# Reading mutations at a minibinder interface

The target is a bacterial DNA-binding transcriptional regulator with an XRE-family helix-turn-helix domain.

Target sequence: MDIDIAFASLLRTLREKNGLSQEKLAEKCDLHRTYISLLERGKRQPSLNVLYKLAIGLDISLSNMMSELETKLSDKNENS

Starting binder, 90 residues: GEEVLRVPIDIVANSKSEEELFAGLRAELPEFSAEVVRATAMYLWDIAENGDKMYNGEEYPYEVNGRTYLVRQGSDDDEDYAVIRVRLAQ

Backbone model:
């Protein structure tokens, strides 16, 4: 699985689990909402700074977020 | 004053350059002037490239044809769109 697509899927999953809209997550993270939207489409690669901001806003440690990413990367590809 | 553009995010996501984004916005939003669309494209491309250094609620200036446009994000609950507000800086 492409890491950009895997992260996009993880980000959306974590955001929805927290009951947050893209706009509310952007507010919590001090990030632009449009940038969150681009990340969730797998069209941009987050910097380390962005990953850290997202982890804080999603109430998850950076290490746990990366562990969940690794889990998604180990999943079998699904036909669309 | 202030122009309010409702931009489908997929146009931004699928553009490979600022110029391609501008062309897509001109086609999608024909009711807006070339200058307003250019400022909007410059802003959205900045977000796509530098979004970790740009902040909600801030106005950013863009020069188009010797005039300065101030651009900011508006609010929209629809994940598929970005609301962009553009005003001439004078």

The structures and binding effects that follow, however plausible, are computed predictions and not measurements.

## 1. D76N

D76N may leave the binder about as potent as the starting design. The binder's loop residue Asp76 only grazes the target's Glu23 and Arg33. Asparagine hydrogen-bonds to Arg33, but the binder's Glu79 loses its backbone hydrogen bond to that same arginine, so the changes may cancel. The starting design remains the current lead.

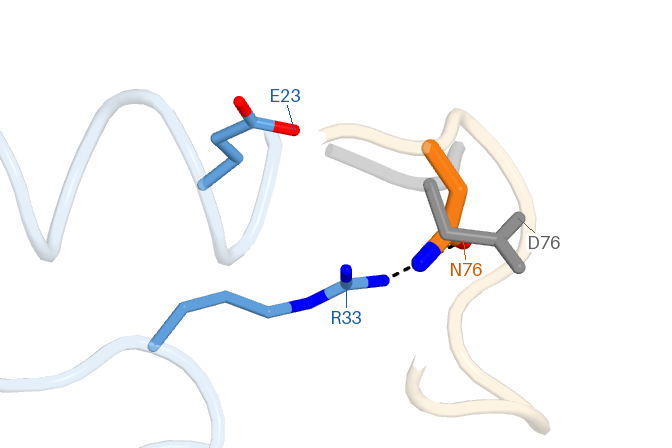
D76N with target Glu23 and Arg33, showing the old side chain in gray, the new one in orange and target residues in blue. Each close-up shows one of several predicted models, with close polar atoms joined by dashes; the discussion ignores those that don't recur across predictions.

## 2. N14E+I47V+N56H

The predicted interface of N14E+I47V+N56H is better than that of the current lead. In the binder's first helix, Glu14 turns a glancing contact with the target's Lys43 into a salt bridge. In the third helix, the smaller Val47 keeps isoleucine's contacts with target His32, Thr34 and Tyr35. Loop position 56 trades a hydrogen bond to the backbone of target Leu31 for packing against Glu23. No single mutation can take the credit, and all three are carried forward.

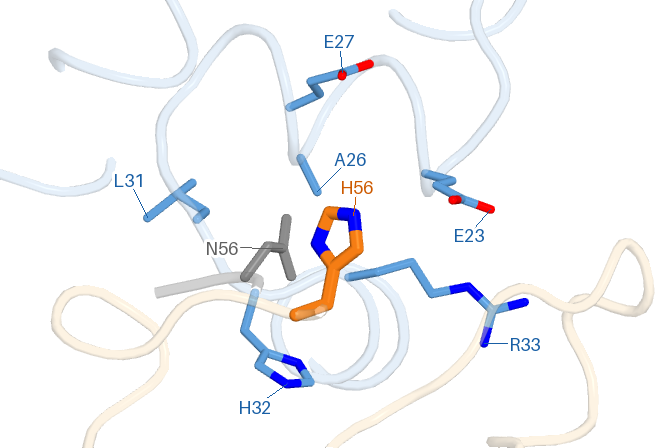
N56H with target Glu23, Ala26, Glu27, Leu31, His32 and Arg33.

## 3. V12L+V47I+E79P

The set V12L+V47I+E79P is predicted to underperform the current lead by a wide margin. The larger helix residues, Leu12 and Ile47, touch the same target residues as the valines they replace. In a binder loop, Pro79 gives up glutamate's salt bridges to target Arg12 and Arg15 and its contact with Gln22, making a backbone hydrogen bond to Arg33 instead. Crowding or a stiffened loop could be responsible, and the set is dropped.

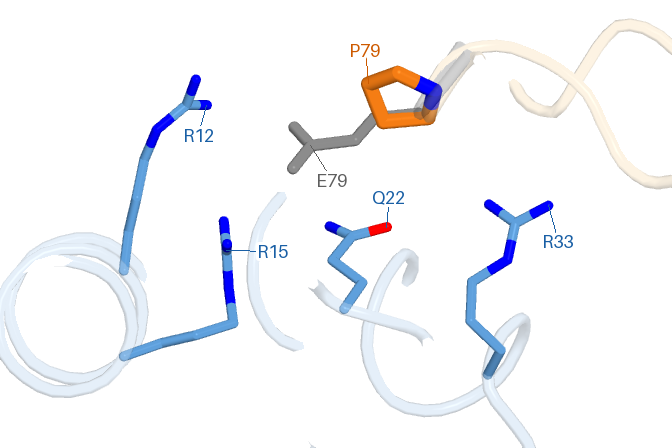
E79P with target Arg12, Arg15, Gln22 and Arg33.

## 4. Q73E

Carrying Q73E, the binder is expected to bind the target more readily. Gln73, on the binder's third strand, already hydrogen-bonds to target His32 and Thr34. Glutamate keeps those bonds, rests against Arg33 and adds hydrogen bonds to the backbone of Arg33 and Thr34. A carboxylate is a strong acceptor, which plausibly suits backbone NH groups near the start of a target helix. This design becomes the current lead.

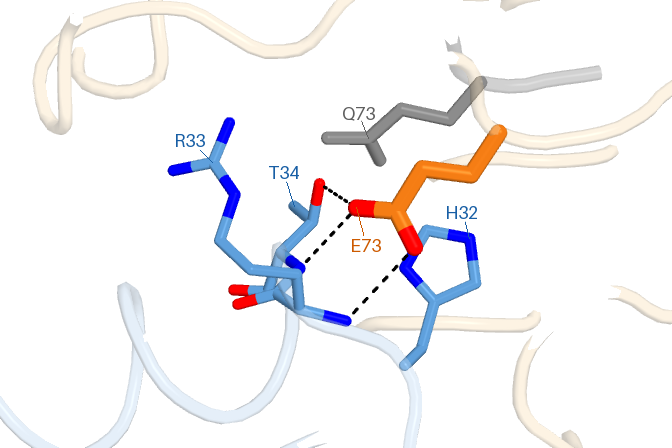
Q73E with target His32, Arg33 and Thr34.

## 5. Y55H

With Y55H in place, predicted binding stays about level. The binder's loop residue Tyr55 lies against target Asp30, and histidine keeps that contact while adding a hydrogen bond. Water may compete well for this aspartate, leaving little net gain. Tyrosine stays.

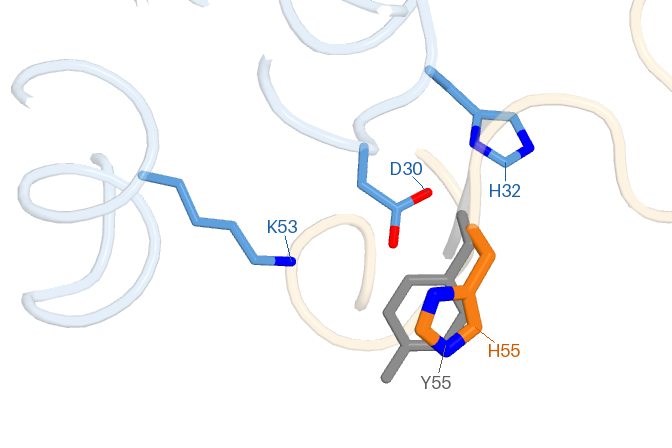
Y55H with target Asp30, His32 and Lys53.

## 6. H56D+E73L+E79P

A binder carrying H56D+E73L+E79P is predicted to fall far behind the current lead. Asp56 abandons histidine's contacts with target Ala26, Glu27 and Asp30, an acidic patch unlikely to welcome it, and bonds to the Arg33 backbone. Leu73 still touches target His32, but its side chain cannot hydrogen-bond. Pro79 again forfeits the salt bridges and now only brushes the target. The blame cannot be divided, and none of these mutations is kept.

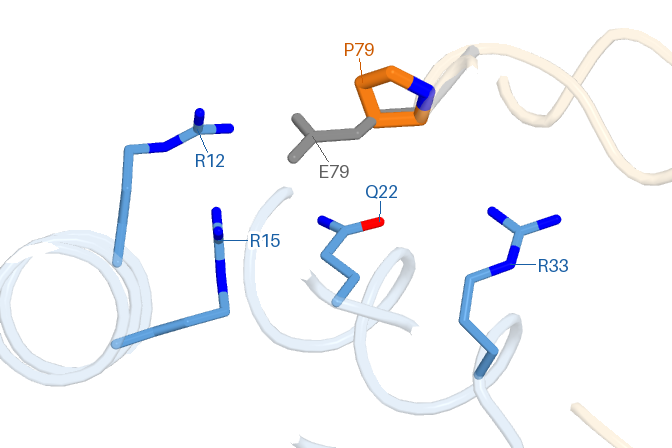
E79P with target Arg12, Arg15, Gln22 and Arg33.

## 7. G51P

G51P may make the binder more potent than the current lead. Gly51, in the loop after the binder's third helix, has no side chain and hardly reaches the target. The proline ring settles against target Tyr35 and Val50, and the binder's neighboring Asp52 gains hydrogen bonds to target Ser47 and Asn49. Nonpolar packing and a less flexible loop probably outweigh the contacts that binder Glu73 loses. Pro51 is carried forward.

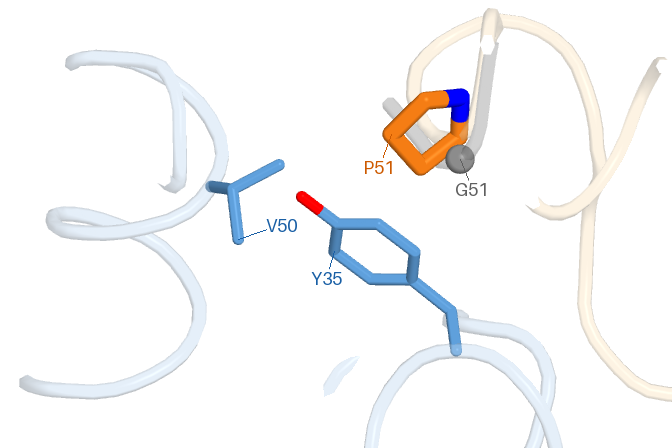
G51P with target Tyr35 and Val50.

## 8. Y43F

The modelled interface with Y43F is likely better than that of the current lead. Tyr43, in the binder's third helix, both leans on target His32 and hydrogen-bonds to it. Phenylalanine keeps only the packing, while binder Met54 gains a backbone hydrogen bond to His32 and binder Glu73 recovers its bonds to the target backbone. Removing the hydroxyl may free the histidine for a better partner. This design takes over as the current lead.

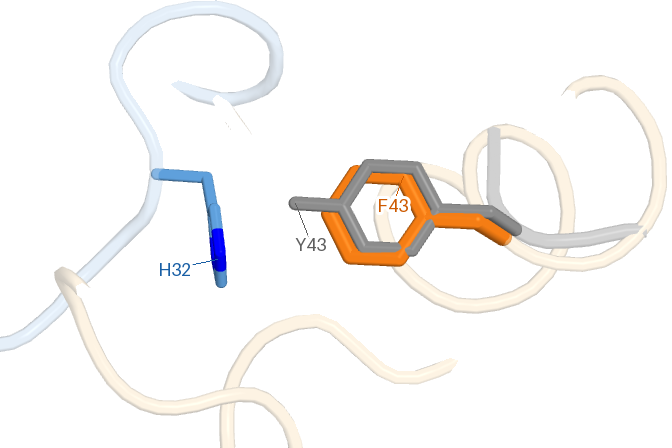
Y43F with target His32.

## 9. E79Q

E79Q roughly matches the current lead in predicted binding. The binder's Gln79 keeps the contact with target Gln22, but loses the salt bridges to Arg12 and Arg15 and a backbone bond to Ser37. It also removes a negative charge near target Glu40, which may compensate. Lost salt bridges alone are therefore an unlikely explanation for designs 3 and 6. Glu79 is retained.

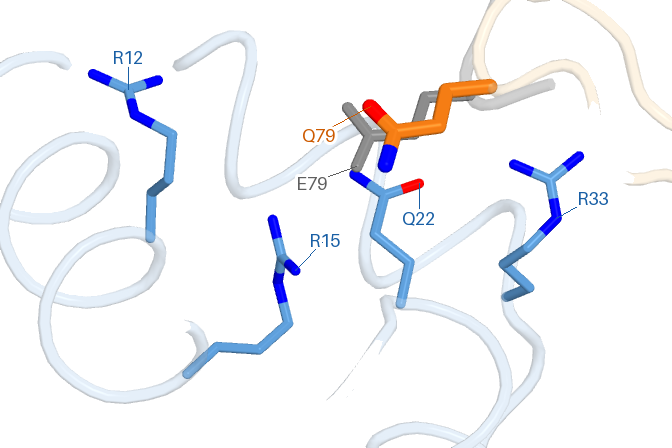
E79Q with target Arg12, Arg15, Gln22 and Arg33.

## 10. F43T

With F43T, the binder is expected to bind less readily. Threonine makes no lasting target contact where phenylalanine met His32. The binder also loses the hydrogen bonds from Met54 to target His32 and from Glu73 to target Thr34. A large ring probably helps organize this region in a way a short polar side chain cannot, and Phe43 stays.

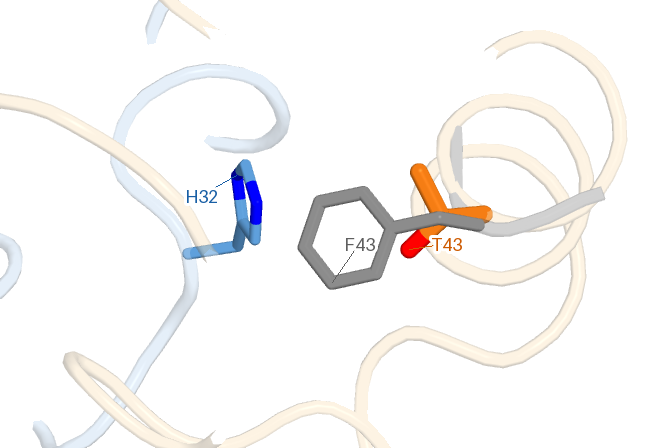
F43T with target His32.

## 11. V12W

Once V12W is in place, predicted binding falls sharply. Val12, in the binder's first helix, sits against target Leu38. Tryptophan reaches Thr34 as well, but binder Phe43 comes away from target His32, and binder Val47 from Thr34. The bulky indole seems to wedge apart surfaces that already fit, so valine is kept.

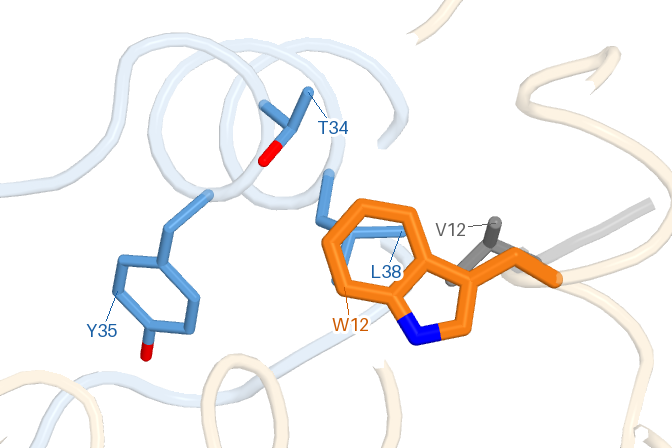
V12W with target Thr34, Tyr35 and Leu38.

## 12. I9Y

The binder bearing I9Y is predicted to underperform the current lead. Ile9, also in the first helix, contacts target Thr34 and Arg41. Tyrosine keeps both, extends to Ser37 and Arg33, and hydrogen-bonds to the latter, while binder Glu79 loses its backbone bond to Ser37. These contacts do not readily explain the decline, though the ring may be too large for the site. Ile9 remains.

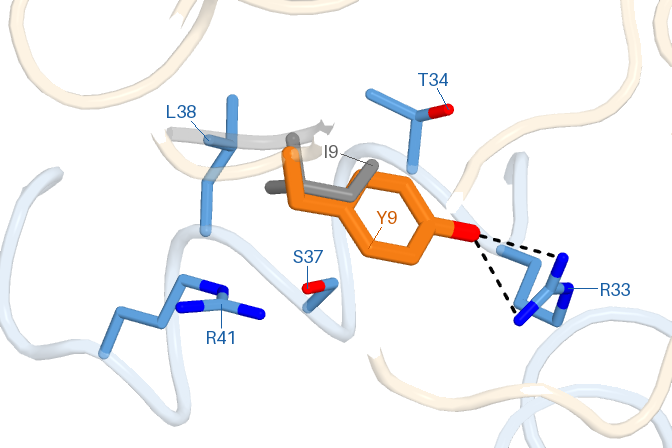
I9Y with target Arg33, Thr34, Ser37, Leu38 and Arg41.

## 13. Y55R

Y55R may leave the binder about as potent as the current lead. Arginine lies against target Asp30, as tyrosine does, and adds a salt bridge. As with histidine, the extra polar interaction may only repay the cost of displacing water. The mutation is not adopted.

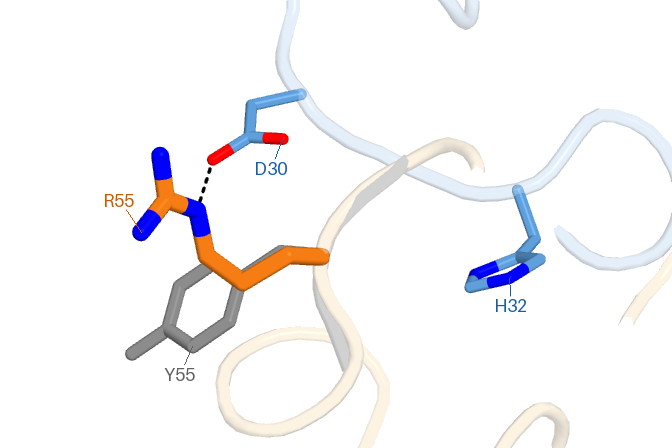
Y55R with target Asp30 and His32.

## 14. D10W

The predicted interface with D10W is about as good as that of the current lead. Asp10, in the binder's first helix, forms a salt bridge with target Arg41, which tryptophan merely skims. The bridge appears dispensable, perhaps because binder Asp80 also pairs with that arginine. Asp10 stays.

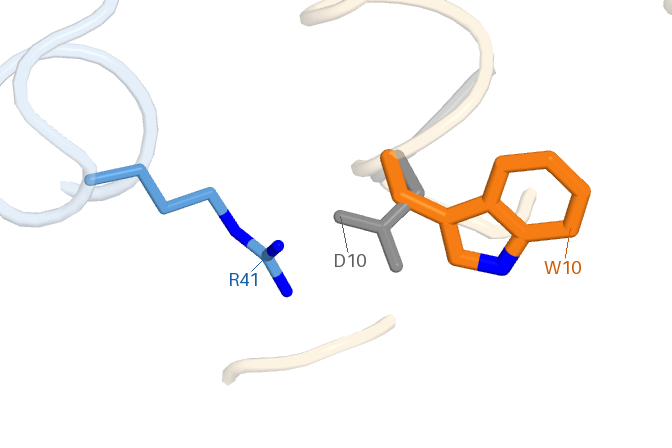
D10W with target Arg41.

## 15. I9Y+W45Q+A48M

The set I9Y+W45Q+A48M is predicted to trail the current lead badly. Tyr9 touches target Thr34 and Ser37 but leaves Arg41. In the binder's third helix, Gln45 loses tryptophan's marginal contact with target Arg44, and Met48 presses against Leu38 and Arg44 where alanine made a backbone hydrogen bond. Binder Val47 separates from target Thr34 and Tyr35, and binder Glu49 loses its salt bridge to Arg44, suggesting a displaced helix. I9Y is unfavorable alone, but the other mutations' shares are unknown. All are discarded.

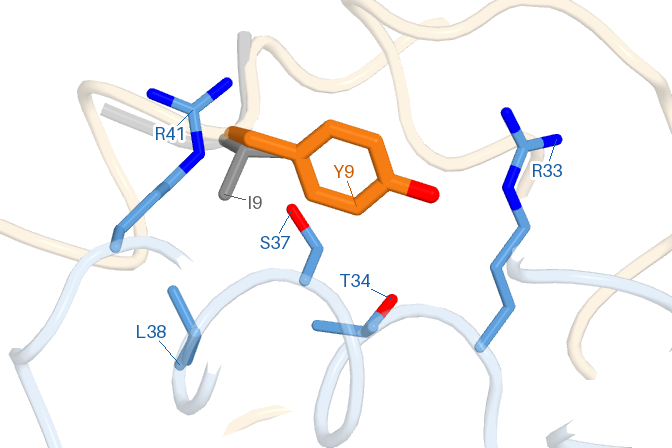
I9Y with target Arg33, Thr34, Ser37, Leu38 and Arg41.

## 16. Y55T

Carrying Y55T, the binder is expected to bind much as before. The short threonine scarcely reaches target Asp30 or His32, which suggests that position 55 contributes little. Binder Phe43 and Met54 also lose their contacts with His32 without evident cost, so those contacts alone cannot explain designs 8, 10 and 11. The current lead is unchanged.

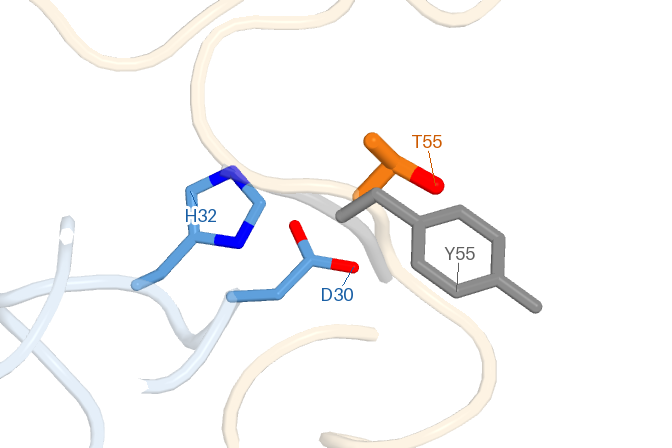
Y55T with target Asp30 and His32.

## 17. L44R

With L44R in place, predicted binding drops steeply. Leu44, in the binder's third helix, only lightly touches target Thr34. Arginine contacts that threonine and hydrogen-bonds to it, but binder Val47 loses target Thr34 and Tyr35, and binder Phe43 loses His32. A long, charged side chain probably disrupts this close-fitting patch and is costly to bury. Leucine is retained.

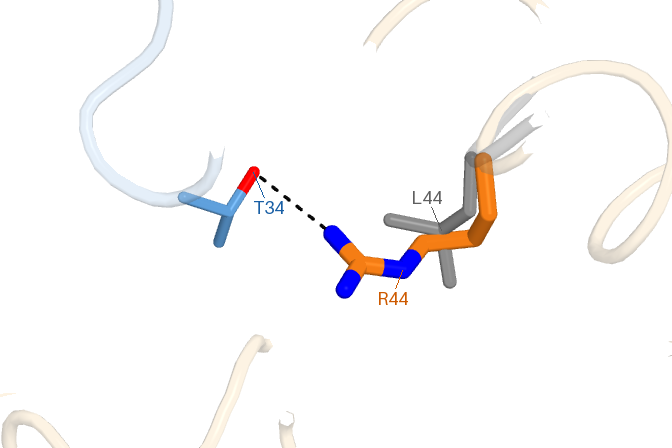
L44R with target Thr34.

## 18. I9V+E49V+Y55H

A binder carrying I9V+E49V+Y55H is predicted to perform about like the current lead. Val9 still meets target Arg41 but no longer Thr34. In the third helix, Val49 gives up glutamate's salt bridge to target Arg44, while His55 again hydrogen-bonds to Asp30. Unless opposing effects cancel, both the smaller residue at 9 and the lost bridge are tolerated. The set is not carried forward.

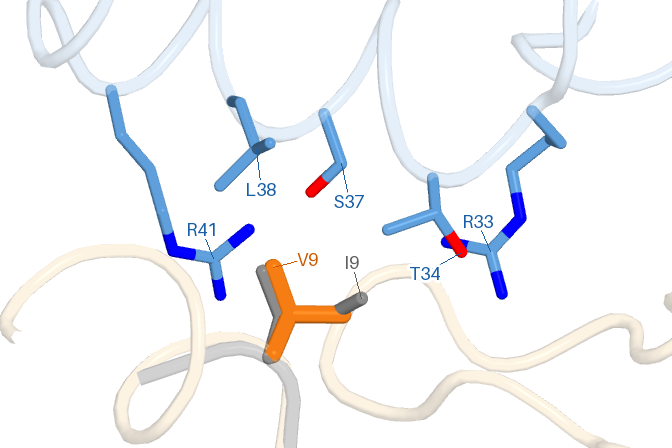
I9V with target Arg33, Thr34, Ser37, Leu38 and Arg41.

## 19. D10E+V12A+Y55R

D10E+V12A+Y55R may leave potency about equal to that of the current lead. Glu10 keeps its charge but loses the salt bridge to target Arg41, Ala12 largely withdraws from Leu38, and Arg55 pairs with Asp30. In this combination, position 12 accepts a smaller residue far better than it accepts tryptophan in design 11. The current lead stands.

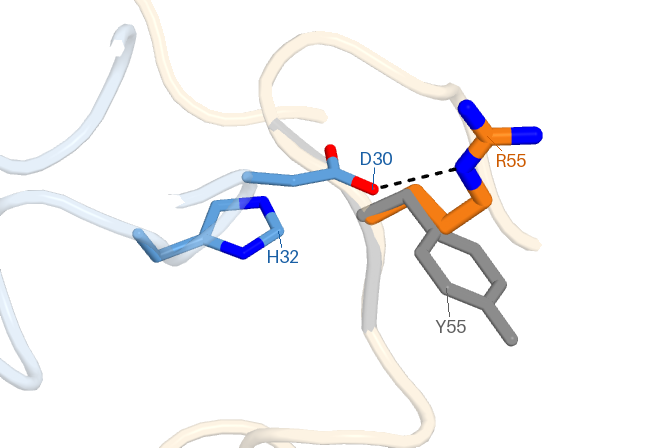
Y55R with target Asp30 and His32.

## What this target wants from a binder

The best design overall is design 8, which carries N14E+Y43F+I47V+G51P+N56H+Q73E and is predicted to bind far better than the start, with a confidently modelled interface.

Final binder: GEEVLRVPIDIVAESKSEEELFAGLRAELPEFSAEVVRATAMFLWDVAENPDKMYHGEEYPYEVNGRTYLVREGSDDDEDYAVIRVRLAQ

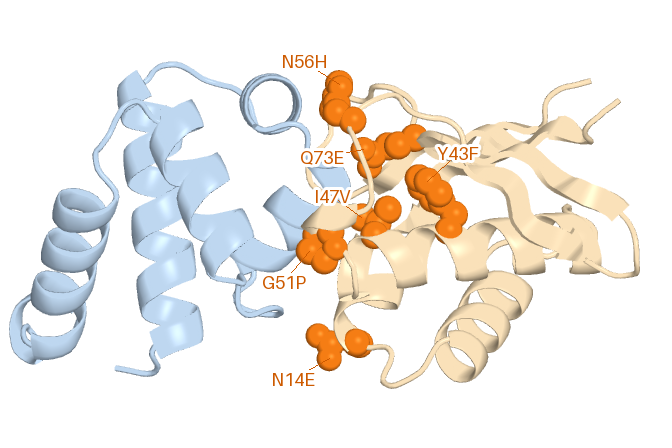
The whole final complex, with the target in pale blue, the binder in pale orange and side chains that differ from the start as orange spheres.

The predictions favor a close, largely nonpolar fit around the target's His32, Thr34, Tyr35 and Leu38. On the binder, that means phenylalanine rather than tyrosine or threonine at 43, proline at 51 against target Tyr35, and modest aliphatic side chains at 9, 12, 44 and 47. The best-supported polar choice is glutamate at 73, which hydrogen-bonds to target Thr34 and the nearby backbone. Binder Glu14, opposite target Lys43, and His56, on the acidic patch from Glu23 to Asp30, belong to a favorable set with Val47 but are never tested alone.

Binder position 55 accepts varied side chains, and the salt bridges from 10, 49 and 79 each appear expendable. The predictions disfavor bulky aromatics at 9 and 12 and arginine at 44, even though each adds contacts. Proline at 79 is also suspect, although it appears only alongside other mutations.